Scientist: How does a nanobody grip a surface where exposed hydrophobic side chains lie among charges and glycine-rich loops? That is the problem posed by this leucine-rich repeat domain-containing protein from Ruminococcus sp.

The target is: MDYLIENGVLIKVIDPEPSVIIPDSVRIIGSVAFLGCENITDVVIPKSVISIEKFAFAGCNKIEKITIPDSVKNIDFYAFAGCKNLCEVKILAKEVKINTYAFVDNTRLKHITIQSSISKG

The starting nanobody is: QVQLQESGGGLVQAGGSLRLSCAASGTTISIYHMGWYRQAPGKQREWVAGILTNGFILYADFVKGRFTISRDNAKNTVFLQMNSLKPEDTAVYYCNRMQNSYFRGAIPWGKGTQVTVSS

This is the structural model for those sequences.
């Protein structure tokens, strides 16, 4: 498994393994970085990340739980769209902008656990 | 050289249907996550629908239930079946790979196909 990272932006993951620990050199999880990655079951987002861009995890069908660290300021449009098995999202961020449709088409997502104030754009 | 050619647009009355086509040359589109986008005058281009390499399909919330994206790999073509059209669907429609804006090898946008929905 390899990461294409340029200037702190995770652009793409190559040959992803089921368990992904995003490197702490990543500040931005780039648009479409994990789009349609159907084999990933676990993702660790490091505290270096400040932005999760459009479609970053869209169609990641095997992720069941994800934690958004308190460093994240922005979750962009469709970032987690169509994560069909996603049932738990824990948001540790105190001030995060969650853009429209970030969690659209998540049929198993019943609750988003929020431990801080959330700003919506 | 990769080229995308959109077709199938036109003038229709509200409630009508259109089928858009996106024919590709210079590449095999089955290897890409493909999307339809639209741009109305004075607005930014917005994503409409996507079909992923594994066949998974995504729609923007505003088109829910009205549009169907599909792909014919033998024809190297992506389609958008648009039903129950509304005046607010009036736009130029484009196809492209769903890709990161930081890529230097981005596929150039085609000319698009105009969809005009009269009330």

Colleague: Every structure and change in binding here is a prediction, not a measurement. Numbering is sequential along each chain, with no antibody scheme. Each variant mutates the best binder so far, the incumbent.

Scientist: In the binder's CDR3, Y102 rests against target V9 and I11. Does Y102R weaken the interaction?

Colleague: No, the predicted interaction tightens greatly, and this becomes the incumbent. Arginine keeps the V9 contact and forms a salt bridge with target E53, which probably outweighs binder R97 now sitting near the target's positive K12.

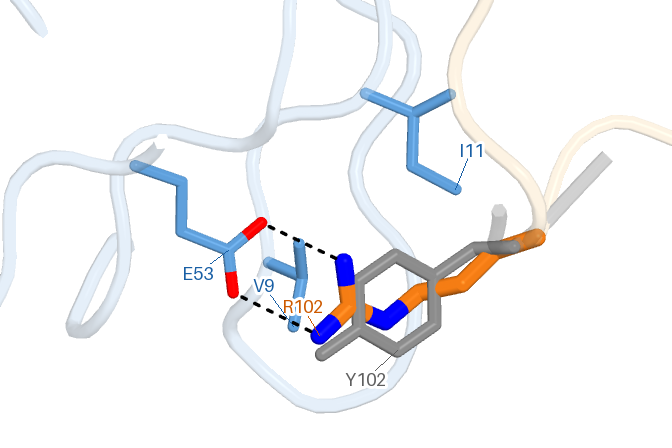
Y102R beside target V9, I11 and E53, with the old side chain gray, the new one orange and target residues blue. The close-ups each come from a single predicted structure, whose polar contacts are dashed; the text follows the consensus of the predictions, so the two can differ.

Scientist: L58 in CDR2 touches target A81. What does L58V do to complex formation?

Colleague: It is predicted to be disfavoured, so leucine stays. Valine meets target Y78 instead, while binder F56 gains target A81 and loses K84. The shorter, branched side chain may fill this space less well.

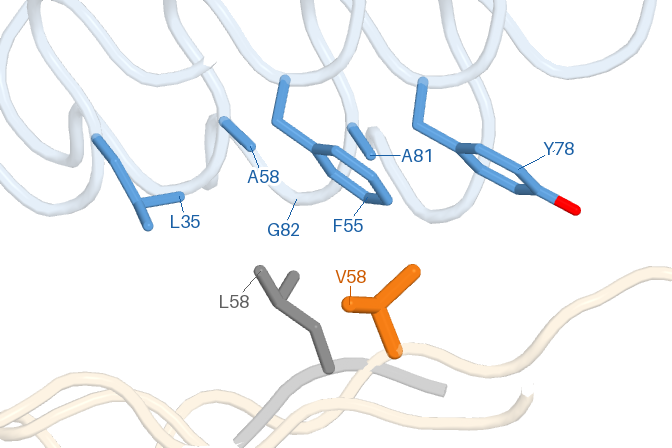
L58V with target F55, Y78 and A81.

Scientist: Binder F56 lies against target G59, G82 and K84, while neighbouring binder Y59 has no steady partner. In CDR3, N100 touches target I11 and hydrogen-bonds to the S31 backbone, and F103 touches target L4 and I11. Is F56L/Y59Q/N100D/F103L better, worse or equivalent?

Colleague: A worse binder, as modelled. L56 only grazes the old partners, Q59 brushes target Y78, and L103 loses L4. D100 keeps its contacts but brings negative charge near target E53. Lost aromatic packing and repulsion could both contribute.

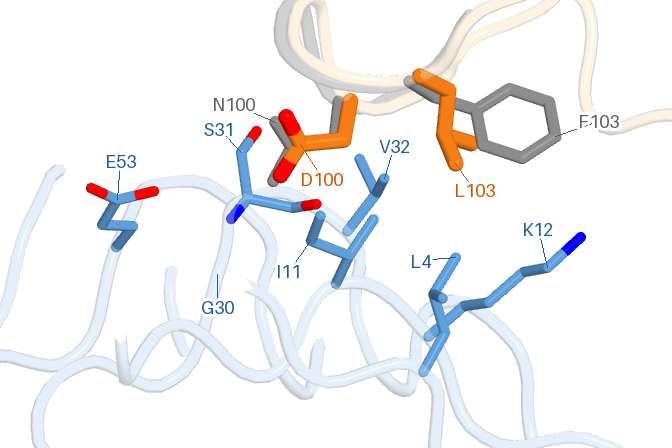
N100D/F103L with target L4, I11, S31 and E53.

Scientist: N54 in CDR2 hydrogen-bonds to target E38, and S101 in CDR3 has no stable contact. Changing these along with L58 and N100, does N54D/L58F/N100S/S101P improve, impair or maintain binding?

Colleague: It is expected to impair it. D54 hydrogen-bonds to target N61 but sits near the acidic E38, and F58 meets target F55 and A58. S100 and P101 hardly reach the target. No single mutation can be blamed from this variant alone.

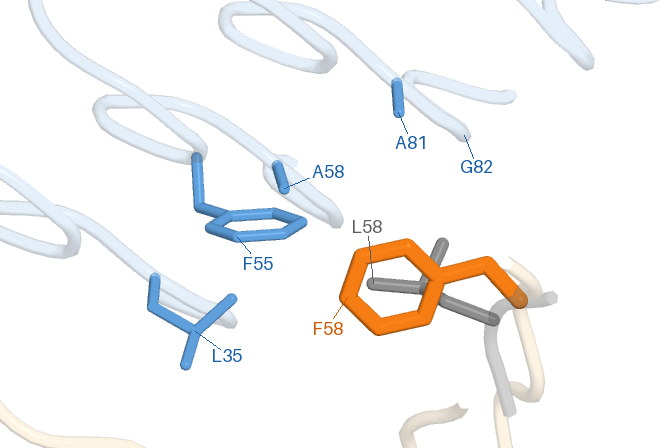
L58F with target F55, A58 and A81.

Scientist: Binder R102 pairs with target E53, while N54 and L58 contact target E38 and A81. Is N54S/L58I/Y59D/R102K an improvement on the incumbent?

Colleague: No, it is predicted to be a large step backward. The binder cannot be placed reliably, so there are no contacts to explain why.

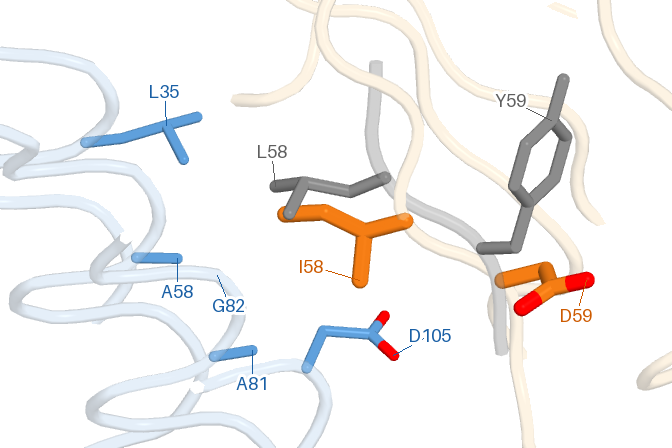
L58I/Y59D with target A58, A81 and D105.

Scientist: Does N54D alone, replacing that hydrogen-bond partner of target E38, weaken the interaction?

Colleague: Yes, the computed interaction weakens. Aspartate still lies against E38 but lacks the amide that donates the hydrogen bond. Two neighbouring carboxylates probably repel.

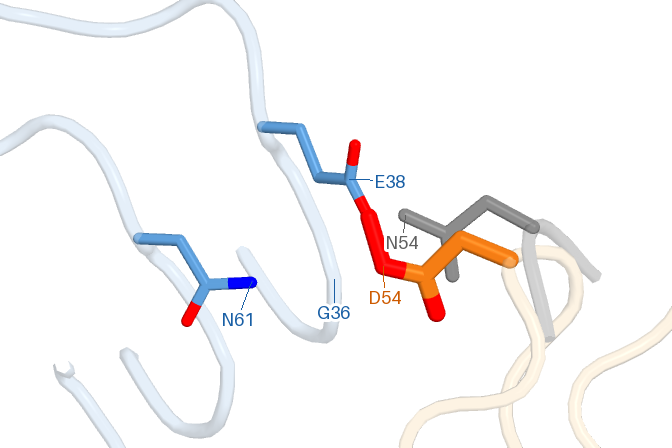
N54D with target G36, E38 and N61.

Scientist: Binder N100 holds target I11 and the S31 backbone. How does N100S alone affect complex formation?

Colleague: The prediction disfavours it. Serine loses the hydrogen bond and only skims target I11, S31 and V32. Although polar, it seems too short for the job.

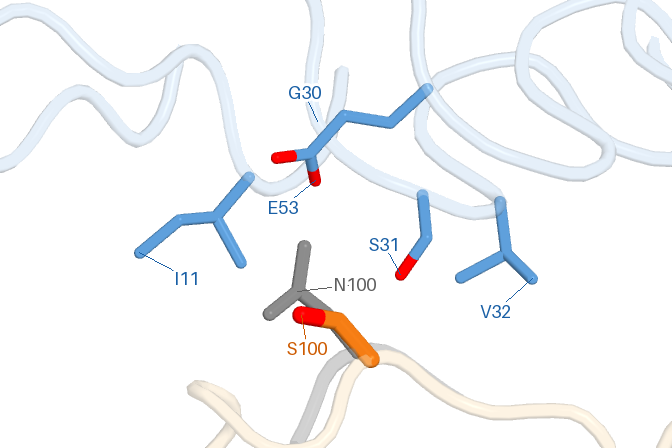
N100S with target I11, S31 and V32.

Scientist: H33 in CDR1 and L52 in CDR2 both touch target L35, and H33 also hydrogen-bonds to its backbone. With L58 and R102 changing too, how does H33E/L52Y/L58D/R102I rate?

Colleague: As a far worse predicted binder. No dependable arrangement of the complex emerges, so the loss cannot be traced to particular contacts.

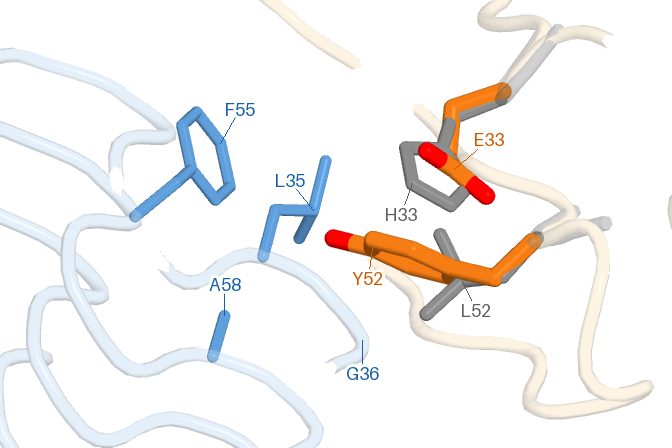
H33E/L52Y, superimposed on the earlier design's pose, with target L35, G36 and F55.

Scientist: At that same contact with target L35, does H33F improve, impair or maintain binding?

Colleague: It likely impairs it, by the prediction. Phenylalanine lies against target L35 and G36 but cannot make histidine's hydrogen bond, and the packing apparently does not compensate.

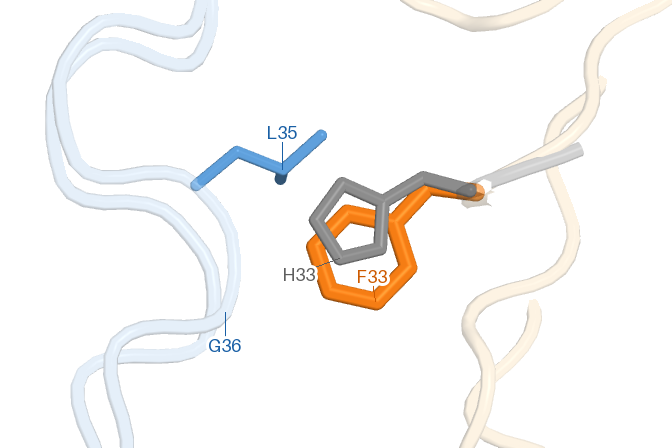
H33F with target L35 and G36.

Scientist: L52M/L58V/N100H/R102N changes binder residues that contact target L35, A81, S31 and E53, respectively. Does it beat the incumbent?

Colleague: No, modelled binding falls sharply. The placement is too uncertain to interpret. L58V is unfavourable alone, but its share here is unknown.

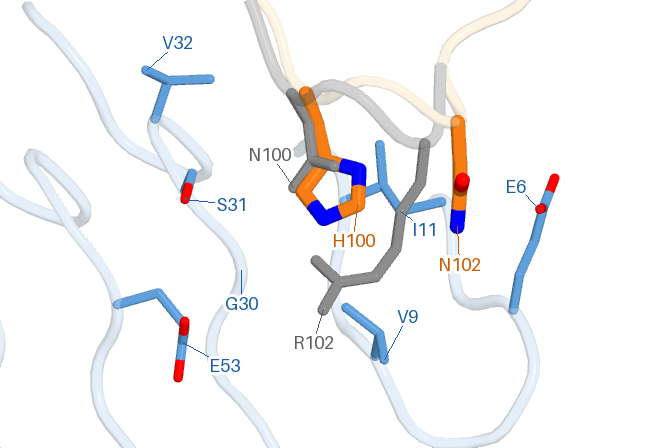
N100H/R102N with target V9, I11, S31 and E53.

Scientist: Binder L52 makes a nonpolar contact with target L35. Does L52N weaken the interaction?

Colleague: No, the predicted interaction is essentially unaffected, and the incumbent stays. N52 touches L35 and hydrogen-bonds to its backbone, while binder H33, W47 and F56 gain packing. However, binder H33 and N54 lose their hydrogen bonds, so gains and losses may cancel.

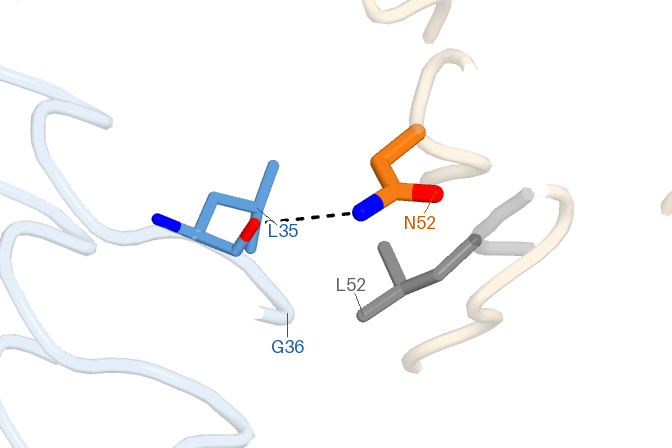
L52N with target L35 and G36.

Scientist: Binder F56 covers target G59, G82 and K84, with L58 on target A81. What is the outlook for complex formation with F56M/L58K?

Colleague: It is predicted to be disfavoured. M56 retains only G59, and K58 scarcely reaches A81 and G82. Glycines leave backbone exposed, which a flat ring may cover better, though the mutations are not separated here.

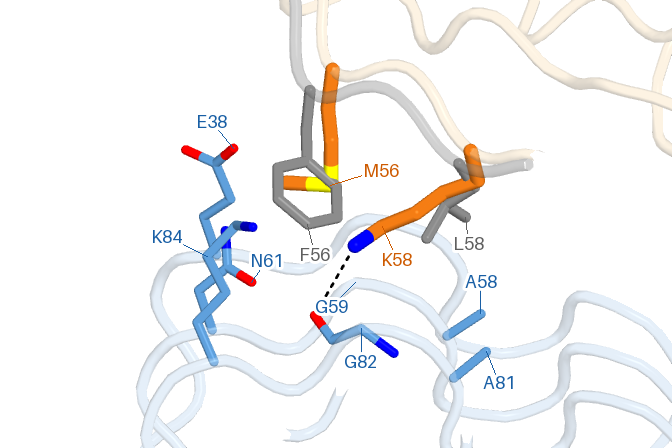
F56M/L58K with target G59, A81, G82 and K84.

Scientist: Take L58R alone, again replacing the leucine on target A81. Better, worse or equivalent?

Colleague: Worse, as computed. Arginine reaches target V104 and forms a salt bridge with D105. That may not repay the lost leucine packing and the cost of stripping water from the charges.

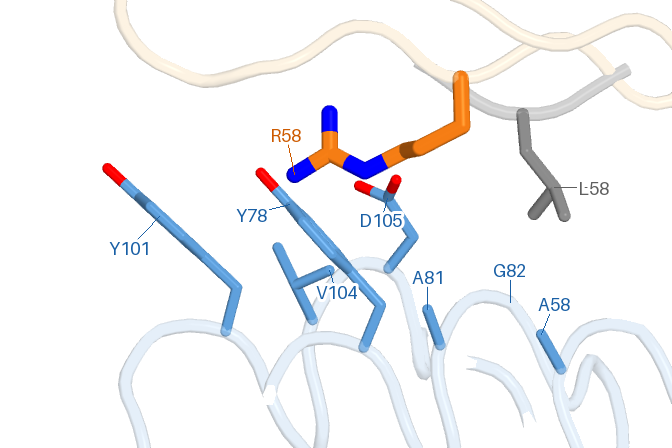
L58R with target A81, V104 and D105.

Scientist: Binder F56 still covers target G59, G82 and K84, while R104 in CDR3 has no regular partner. Does F56Y/R104K improve, impair or maintain binding?

Colleague: It is expected to improve it greatly, and both mutations enter the incumbent. Y56 lies against target A81, G82 and D105, hydrogen-bonding to D105 and the G82 backbone. Binder N54 gains a hydrogen bond to the target's G59 backbone, while K104 just brushes target E6. The new hydroxyl is a plausible cause, but neither mutation is tried alone.

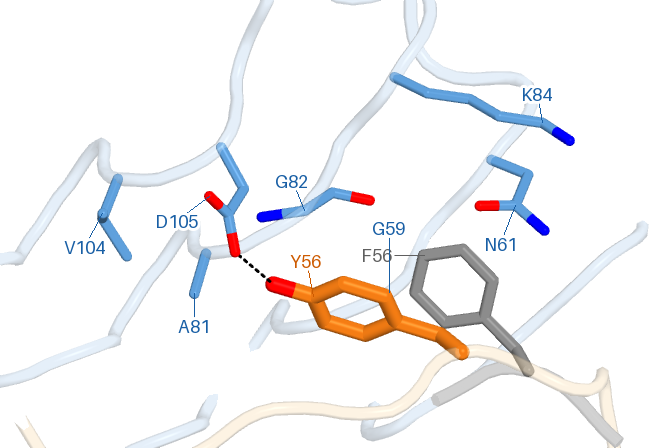
F56Y with target G59, A81, G82 and D105.

Scientist: Binder Y59 now lightly touches target Y78. Is Y59N an improvement?

Colleague: No, it is a predicted step backward. N59 grazes Y78 too, but binder Y56 loses packing against target A81 and D105, and N54 loses its bond to target G59. Y59 may therefore help position CDR2.

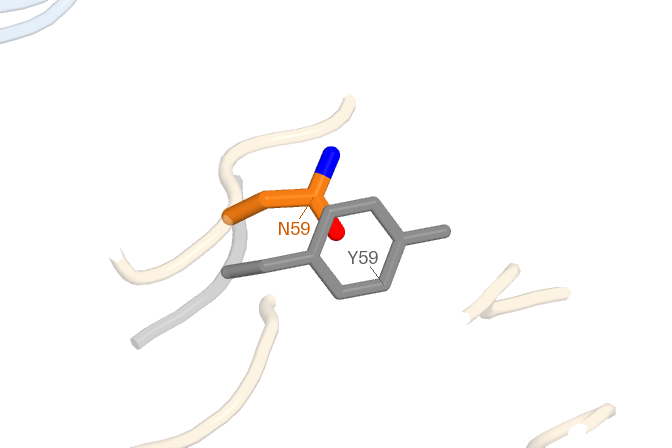
Y59N, with no target residue near enough to draw.

Scientist: I31 and Y32 in CDR1 make no lasting contact. Binder L58 now rests on target F55, and Q99 in CDR3 skims target V32. Does I31K/Y32D/L58M/Q99E weaken the interaction?

Colleague: No, the modelled interaction tightens, and this variant becomes the incumbent. M58 spans target F55, A58 and Y78, while K31 and D32 find no steady partners. Binder E99 and K104 form salt bridges with target K12 and E6, respectively, and binder R97 no longer crowds K12. Broader packing and better charge matching may both help.

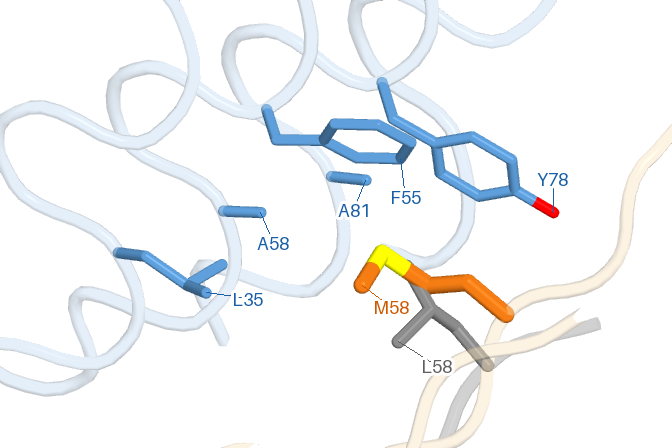
L58M with target F55, A58 and Y78.

Scientist: Binder Y56 touches target A81, G82 and D105, hydrogen-bonding to D105. What does Y56W do to complex formation?

Colleague: It is predicted to be disfavoured. Tryptophan keeps A81 and G82 but loses D105, and the bridge from binder K104 to target E6 disappears. A larger ring seems no substitute for a well-placed hydroxyl.

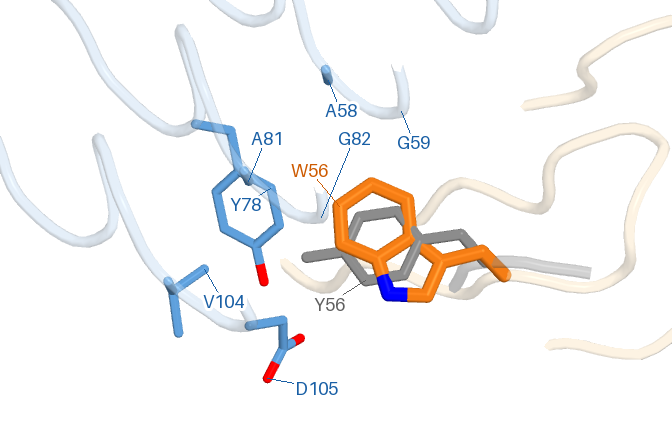
Y56W with target A81, G82 and D105.

Scientist: Which design is best overall?

Colleague: The one carrying I31K/Y32D/F56Y/L58M/Q99E/Y102R/R104K. It is predicted to bind far better than the start, with a confidently modelled interface.

Its sequence is: QVQLQESGGGLVQAGGSLRLSCAASGTTISKDHMGWYRQAPGKQREWVAGILTNGYIMYADFVKGRFTISRDNAKNTVFLQMNSLKPEDTAVYYCNRMENSRFKGAIPWGKGTQVTVSS

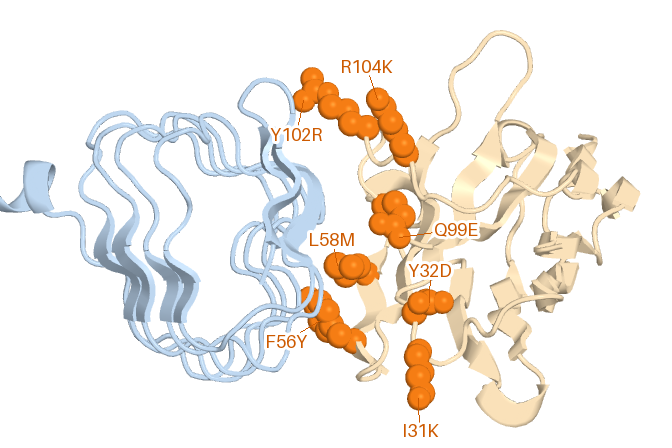
The final complex, with the target pale blue, the binder pale orange and side chains that differ from the start as orange spheres.

Scientist: So what does this target want from a binder?

Colleague: The predictions favour hydrophobic packing edged with well-placed polar groups. Binder W47 in the framework, M58 and M98 together cover target L35, F55 and Y78, while F103 covers target L4 and I11. Hydrogen bonders suit binder positions 33, 54, 56 and 100: histidine for the target's L35 backbone, asparagine for E38, tyrosine for D105 and asparagine for the S31 backbone. Binder Y59 seems worth keeping as support, and position 52 tolerates asparagine.

In CDR3, they favour arginine at 102, although its bridge to target E53 is absent from the final model. E99 and K104 complement target K12 and E6, but, like M58, arrive only alongside other mutations. The predictions argue against an acid facing target E38, phenylalanine at binder position 33, serine at 100, tryptophan at 56, and valine or arginine at 58, where even a new salt bridge is not enough.